# Shaping a minibinder against an immunity protein domain

The target is an Immunity protein 63 domain-containing protein from Enterobacteriaceae, and the sequence used may represent just one domain.

Target sequence: MLTNINDLQKQVDMLVAKIDFPAQSIILHTSPVGDGTPYISFENGKYNYICSERGYEFSRKVTSSIDELLYWIIYDFVHAVAVDYETL

Starting binder, 92 residues: EEERRREEERRLRERIRRLLVEFVEEKGADEDFKEKLLEKIFKEADKAGKKADLKAIIEAFLKILRTKRVKNEEELEKVIEFIAFQIVKLKN

Here is the predicted structure of the unmutated complex.
Amino acid sequence: MLTNINDLQKQVDMLVAKIDFPAQSIILHTSPVGDGTPYISFENGKYNYICSERGYEFSRKVTSSIDELLYWIIYDFVHAVAVDYETL
Amino acid sequence: EEERRREEERRLRERIRRLLVEFVEEKGADEDFKEKLLEKIFKEADKAGKKADLKAIIEAFLKILRTKRVKNEEELEKVIEFIAFQIVKLKN
């Protein structure tokens, strides 16, 4: 039911806030970052989760489910936590 | 009071065990990995001294993942999937 990035960012912020874990923000992008960092677009009730590098799109996942989109976002967050060895 | 709290904790641990087994079994993880992971999770939750609930288990899980105590990369990915799925469920 989300139709814009601000509502999605709020949901992500609420999920992170429910976890009492060292503070990290998840920042959602709506345009290519260019380094493989995903960005999100909305088209006719479908969410696109897109990875690109230097103008080249190498991954695109599409869903009409907000829960599936949130899962992809949170997966990347958990993965980053799992590989963040240097912050101990 | 303490008996009620222990029963609630026992039910929570059983629920988490069931969810992890169900999720990981579809991916073919071995039982030894599952039991070691569950032991670490519950130990971290016990250290926190918090009411044992799903949120506390997720937090303990993230602490374990941060220390890279899961050594099998394939099993690590399954754990990441499980935890990410549980976090999204906190939306509701």

The target's site combines helical stretches around Lys18 and from Asp67 to Ala82 with loops around Phe21 and Asp84. The binder meets it mainly through helices 3 and 4. All structures and binding outcomes here are computer predictions, not measurements. Each trial mutates the best binder so far, called the template.

## Helices 3 and 4 across the site

Trial 1 combines Ala84Met and Leu90Glu. Binder Ala84 rests against target Tyr71, Ile74 and Tyr75, while Leu90 lies on target Lys18 and hydrogen-bonds to it through the backbone. Binding probably deteriorates sharply. No reliable pose emerges. Methionine may overfill the space around alanine, but either mutation could be responsible.

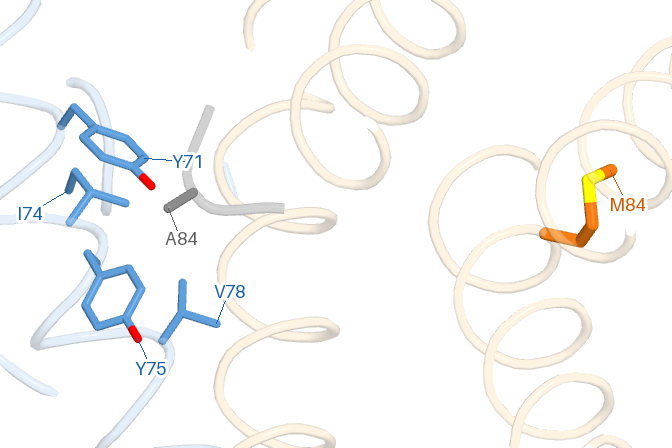
Ala84Met overlaid on the template's pose near target Tyr71, Ile74 and Tyr75, with the old side chain gray, the new one orange and target residues blue. Only one of the repeated predictions is pictured each time, with dashes for its possible hydrogen bonds; a bond that most other predictions lack is treated as absent in the text.

Trial 2 pairs Glu59Ser with Leu62Phe. Glu59 touches target Ile19 near the like-charged Asp20, and Leu62 contacts target Phe21 and Val78. The predicted association is about as strong as the template's, so the template stays. Serine only grazes Asp20, while phenylalanine meets Ile19, Phe21 and Val81, apparently trading one set of nonpolar contacts for another.

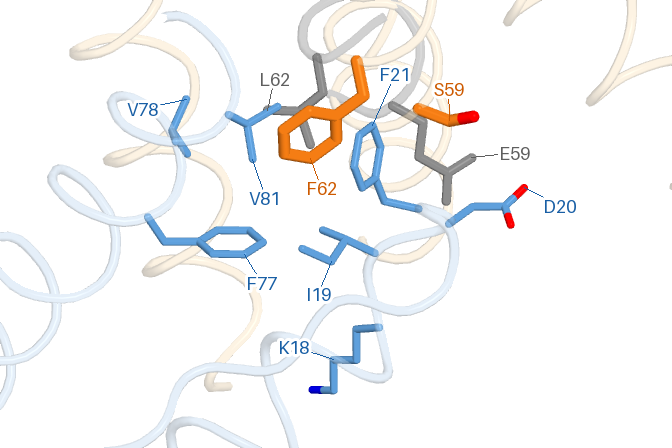
Leu62Phe and Glu59Ser near target Ile19, Asp20, Phe21 and Val81.

Trial 3 replaces the same glutamate beside target Ile19 and Asp20 through Glu59Arg. Predicted affinity comes out ahead, and the variant becomes the template. Arginine hydrogen-bonds to the Ile19 backbone and lies along Ile19 and Phe21, while binder Arg66 gains a bond to the target's Pro22 backbone. Serine also removed the negative charge, without a gain in its pairing, so arginine's reach and hydrogen bonding probably contribute.

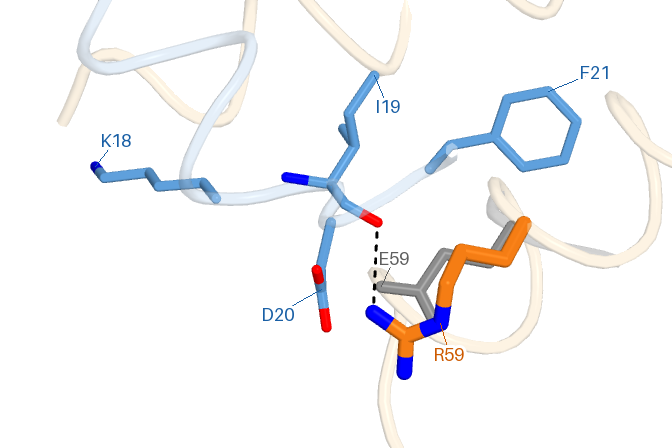
Glu59Arg near target Ile19, Asp20 and Phe21.

Trial 4, Lys91Ala, changes a residue that forms a salt bridge with target Asp67. Binding is expected to weaken. Alanine touches target Leu15, but the bridge disappears, as do the backbone bonds made by binder Arg59 and Arg66. The charge pair may help hold the whole binder in position.

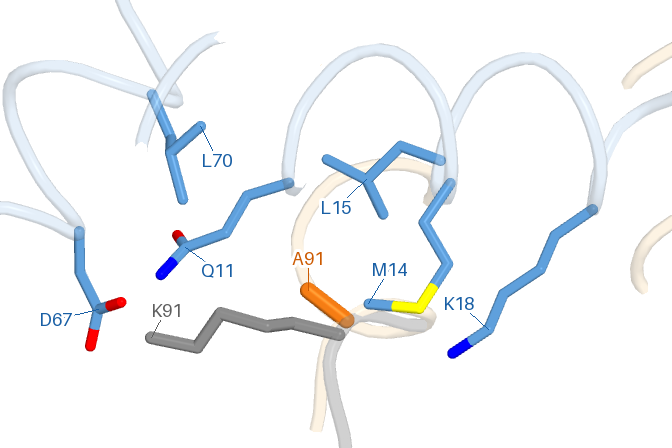
Lys91Ala near target Leu15 and Asp67.

Trial 5 joins Leu62Tyr and Ile87Leu. Leu62 sits against target Phe21, Val78 and Val81, and Ile87 against target Ile19 and Ile74. The modelled association is much weaker than the template's. The variant finds no dependable pose, perhaps because these nonpolar patches are sensitive to side-chain shape or polarity.

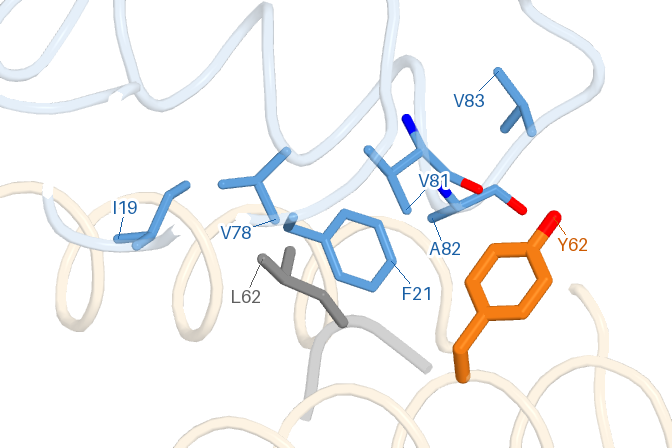
Leu62Tyr overlaid on the template's pose near target Phe21, Val78 and Val81.

## The face around target Tyr71 and Tyr75

Trial 6 introduces Leu65Met and Ile80Ser. Leu65 touches target Ala82, while Ile80 spans target Tyr75, Val78, His79 and Ala82. Computed affinity falls behind. Methionine makes no lasting contact, and serine keeps only Tyr75 and His79. Lost nonpolar coverage at either position could explain the decline.

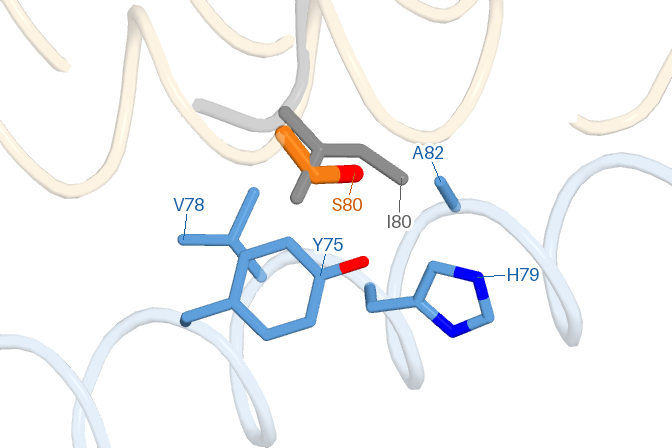
Ile80Ser near target Tyr75, Val78, His79 and Ala82.

Trial 7 combines Leu38Ala, in helix 2 and without steady target contact, with Phe85Tyr, where phenylalanine brushes target Tyr71. Binding probably deteriorates. Both positions keep much the same relation to the target, so the contacts offer no explanation.

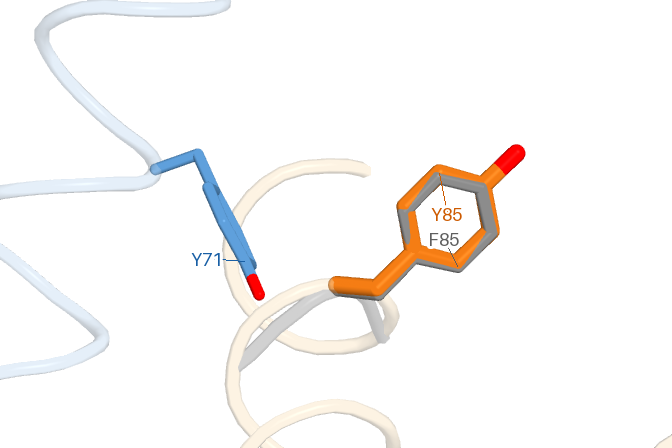
Phe85Tyr beside target Tyr71.

Trial 8, Glu77Ile, replaces a glutamate that only skims target Tyr75 in this template. The predicted association is far weaker. Isoleucine also skims Tyr75, but binder Arg59 loses target Ile19 and binder Leu65 loses target Ala82. A branched, nonpolar side chain here may shift the binder's seating, although the local contacts do not show how.

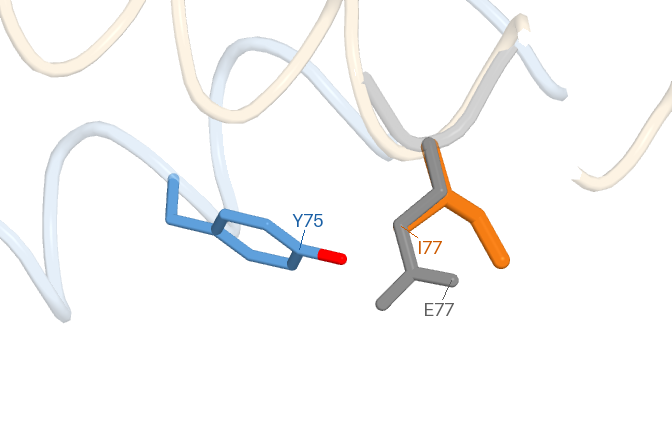
Glu77Ile beside target Tyr75.

## The ends of helix 4

Trial 9 makes Lys91Asn and Asn92Trp. Lys91 pairs with target Asp67, and the terminal Asn92 grazes target Lys18. Predicted affinity comes out far behind. No trustworthy pose is found. Asparagine cannot supply the salt bridge, which fits the Lys91Ala result, though the bulky tryptophan may also interfere.

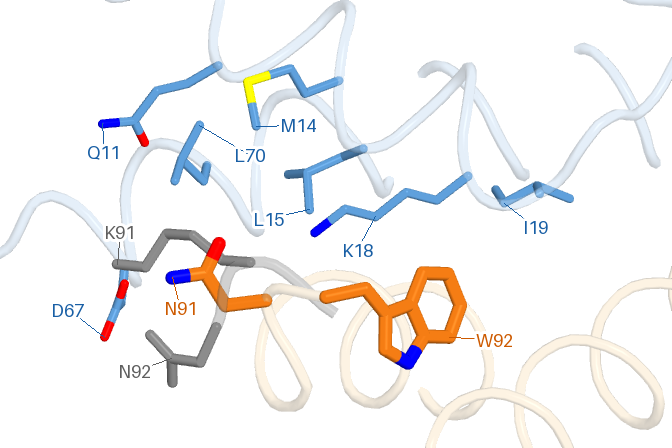
Lys91Asn and Asn92Trp near target Leu15, Lys18 and Asp67.

Trial 10 couples Val21Gly with Ile80Lys. Binder Val21, in helix 1, has no stable target contact, while Ile80 covers target Tyr75, Val78, His79 and Ala82. Binding probably improves, and both mutations enter the template. Lysine retains those contacts and adds a hydrogen bond to His79, and binder Lys68 gains one to the target's Asp84 backbone. Lysine's hydrocarbon stem and polar tip plausibly suit this mixed surface, but this trial cannot divide the credit.

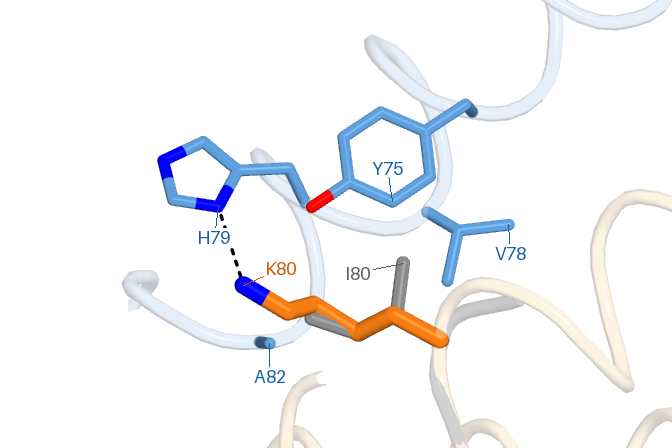
Ile80Lys near target Tyr75, Val78, His79 and Ala82.

## Helix 3 and the binder's loops

Trial 11 tests Ile58Gln with Lys68Trp. Ile58 contacts target Ile19, while Lys68 hydrogen-bonds to the backbone of target Ala82 and Asp84 and leans on Tyr85. The modelled association is weaker than the template's. Glutamine still meets Ile19, but tryptophan holds no steady contact, and binder Arg59 leaves Ile19 for a salt bridge with target Asp20. That bridge apparently does not repay the lost backbone bonds.

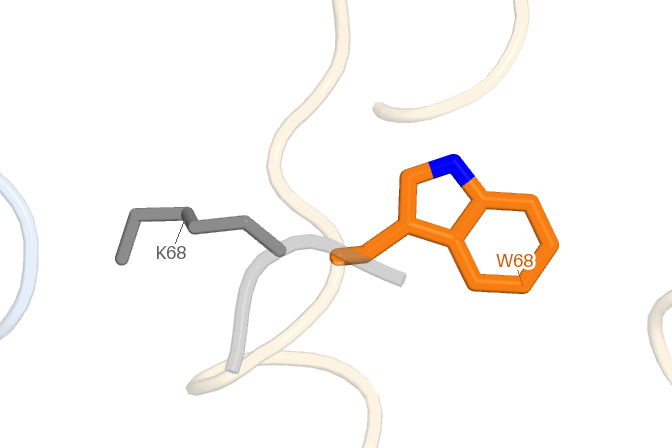
Lys68Trp with the old binder overlaid on the new pose, and no target residue near enough to draw.

Trial 12 combines Arg59Glu and Glu81Val. Arg59 bonds to the target's Ile19 backbone and lies on Ile19 and Phe21, while Glu81 touches target Tyr75. Computed affinity drops far behind. No convincing pose remains. Restoring a negative charge near target Asp20 is a likely cost, though valine may add its own.

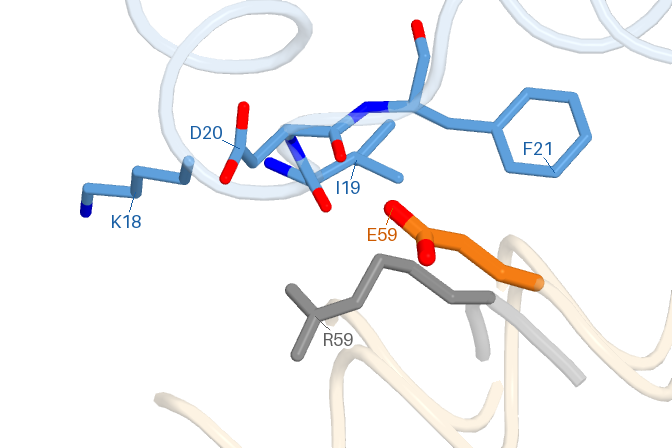
Arg59Glu overlaid on the template's pose near target Ile19, Asp20 and Phe21.

Trial 13 makes Ala29Ile in a loop and Leu38Ala in helix 2, where neither original residue steadily touches the target. Binding is expected to improve, and both mutations join the template. Neither replacement makes a lasting contact, so any effect is presumably indirect, through the binder's own packing. Leu38Ala also appeared in the unfavorable trial 7, and its individual effect remains unknown.

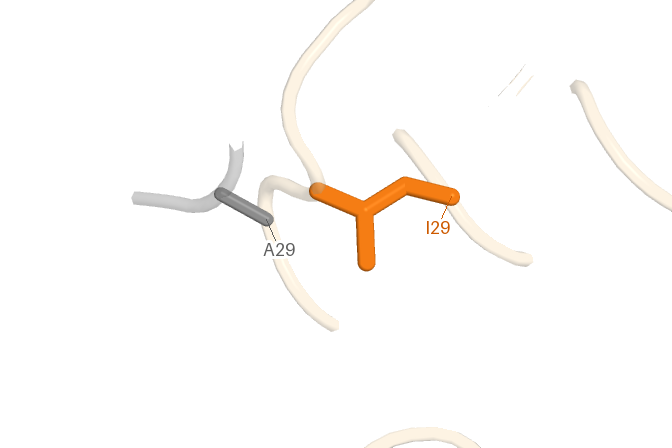
Ala29Ile, with no target residue near enough to draw.

Trial 14 tests Leu62Tyr alone, replacing the leucine against target Phe21, Val78 and Val81. The predicted association is much weaker. Tyrosine keeps Phe21 and Val81 but exchanges Val78 for Pro22, and binder Arg59 and Arg66 both lose their packing on Phe21. Since phenylalanine was tolerated in trial 2, albeit in a different background, the hydroxyl may be a greater problem than the ring.

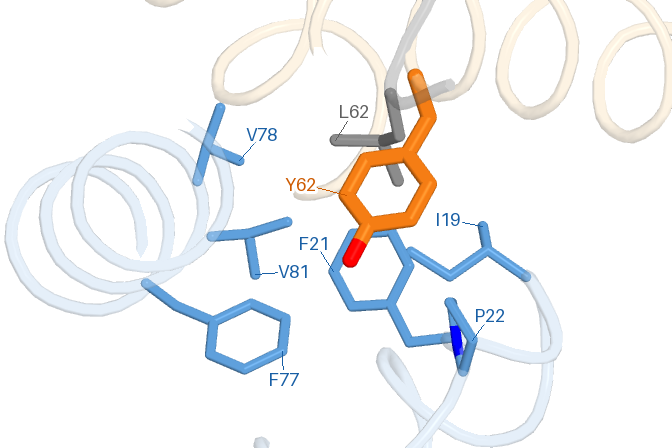
Leu62Tyr near target Phe21, Pro22, Val78 and Val81.

Trial 15, Lys55Arg, changes a side chain lying against target Lys18. Predicted affinity comes out about even, and the template is retained. Arginine keeps the contact while bringing its charge close to that of Lys18. Either long side chain seems able to provide the packing.

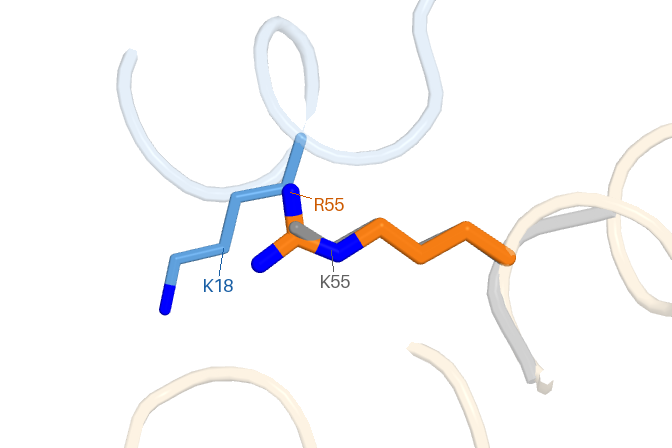
Lys55Arg beside target Lys18.

Trial 16 pairs Leu62Val with Lys68Arg. Leu62 covers target Phe21, Val78 and Val81, and Lys68 bonds to the backbone of target Ala82 and Asp84. Binding probably deteriorates greatly. Valine reaches only Phe21, and arginine turns to target Tyr85, packing and hydrogen-bonding there. Both an underfilled patch and the lost backbone bonds are plausible causes.

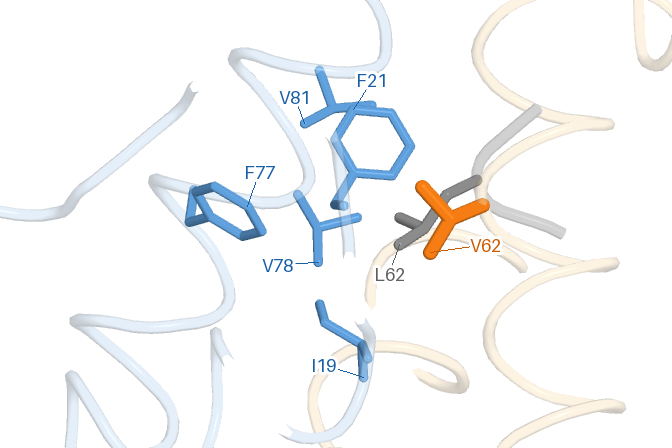
Leu62Val near target Phe21, Val78 and Val81.

## Target His79 and Lys18

Trial 17, Lys80Ile, reverses the earlier mutation at a residue that spans target Tyr75, Val78, His79 and Ala82 and hydrogen-bonds to His79. The modelled association is far weaker than the template's. Isoleucine preserves the packing but loses the hydrogen bond, and binder Arg66 loses its salt bridge to target Asp84. This single change isolates lysine's value and suggests that its polar tip matters.

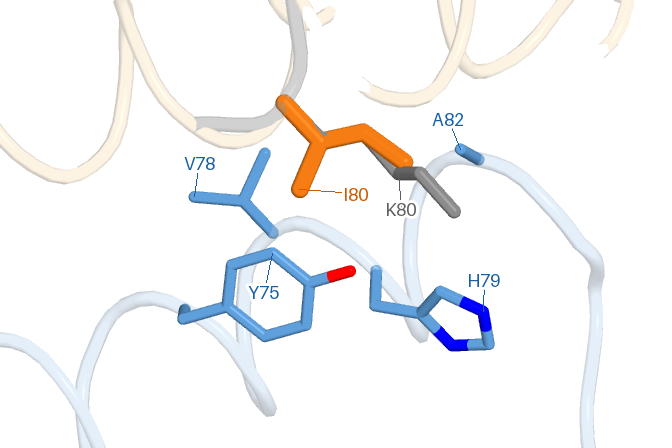
Lys80Ile near target Tyr75, Val78, His79 and Ala82.

Trial 18 combines Arg59His and Leu90Arg. Arg59 engages target Ile19 and Phe21, while Leu90 packs and makes a backbone bond with target Lys18. Computed affinity comes out far behind. Both replacements keep their backbone hydrogen bonds but lose their packing, which suggests that those bonds alone are insufficient.

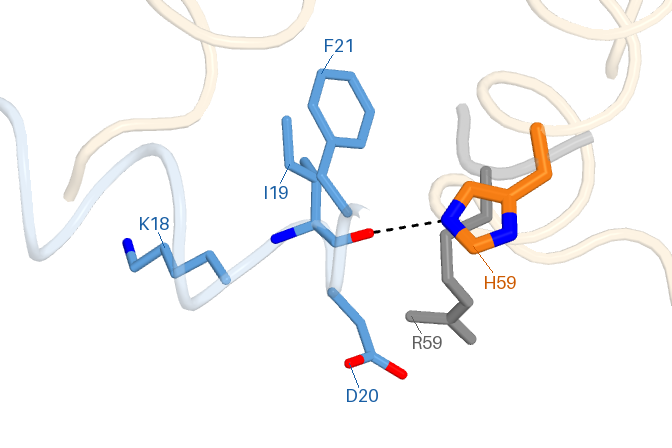
Arg59His near target Ile19, Asp20 and Phe21.

Trial 19 joins Lys55Arg and Leu90Met, both at residues resting on target Lys18. Binding probably persists essentially unchanged, and the template stays. Both replacements still lie on Lys18, and the backbone bond from position 90 survives, although the bridge from binder Arg66 to target Asp84 is lost. Methionine seems an adequate nonpolar substitute for leucine.

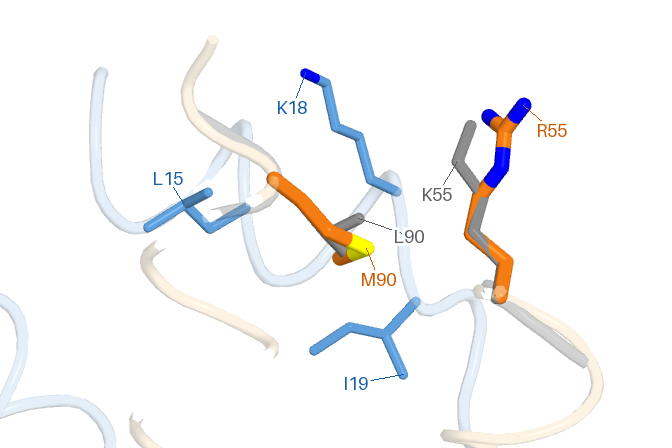
Leu90Met and Lys55Arg near target Leu15, Lys18 and Ile19.

## What the target asks of a binder

The best design is the template from trial 13, carrying Val21Gly, Ala29Ile, Leu38Ala, Glu59Arg and Ile80Lys. It is predicted to bind far better than the starting design, with a confidently modelled interface.

Final binder: EEERRREEERRLRERIRRLLGEFVEEKGIDEDFKEKLAEKIFKEADKAGKKADLKAIIRAFLKILRTKRVKNEEELEKVKEFIAFQIVKLKN

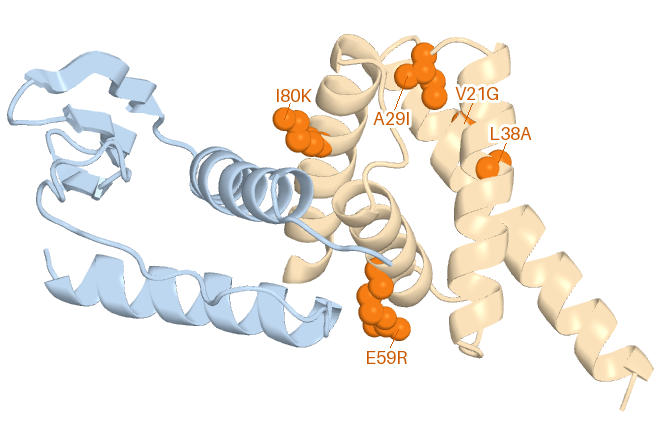
The final complex, with the target pale blue, the binder pale orange and side chains that differ from the start as orange spheres.

The predictions favor a nonpolar center. Binder Leu62 fits target Phe21, Val78 and Val81, while binder Ala84, Ile87 and Val88 cover the surface formed by target Ile19, Leu70, Tyr71, Ile74 and Tyr75. Evidence for keeping Ala84 and Ile87 comes only from paired mutations, and Val88 is untested.

Around that center, the predictions favor long, positively charged binder residues: Arg59 at target Ile19 and Phe21, Lys80 at target His79, and Lys91 at target Asp67. Binder Arg66 and Lys68 add bonds to the target's loops and nearby backbone. Against target Lys18, position 55 accepts lysine or arginine, and position 90 leucine or methionine.

The clearest things to avoid in the binder are glutamate at 59, tyrosine at 62, isoleucine in place of Glu77 or Lys80, and loss of the charge at 91. Near this target, a polar side chain appears most useful when it packs with its stem as well as bonding with its tip.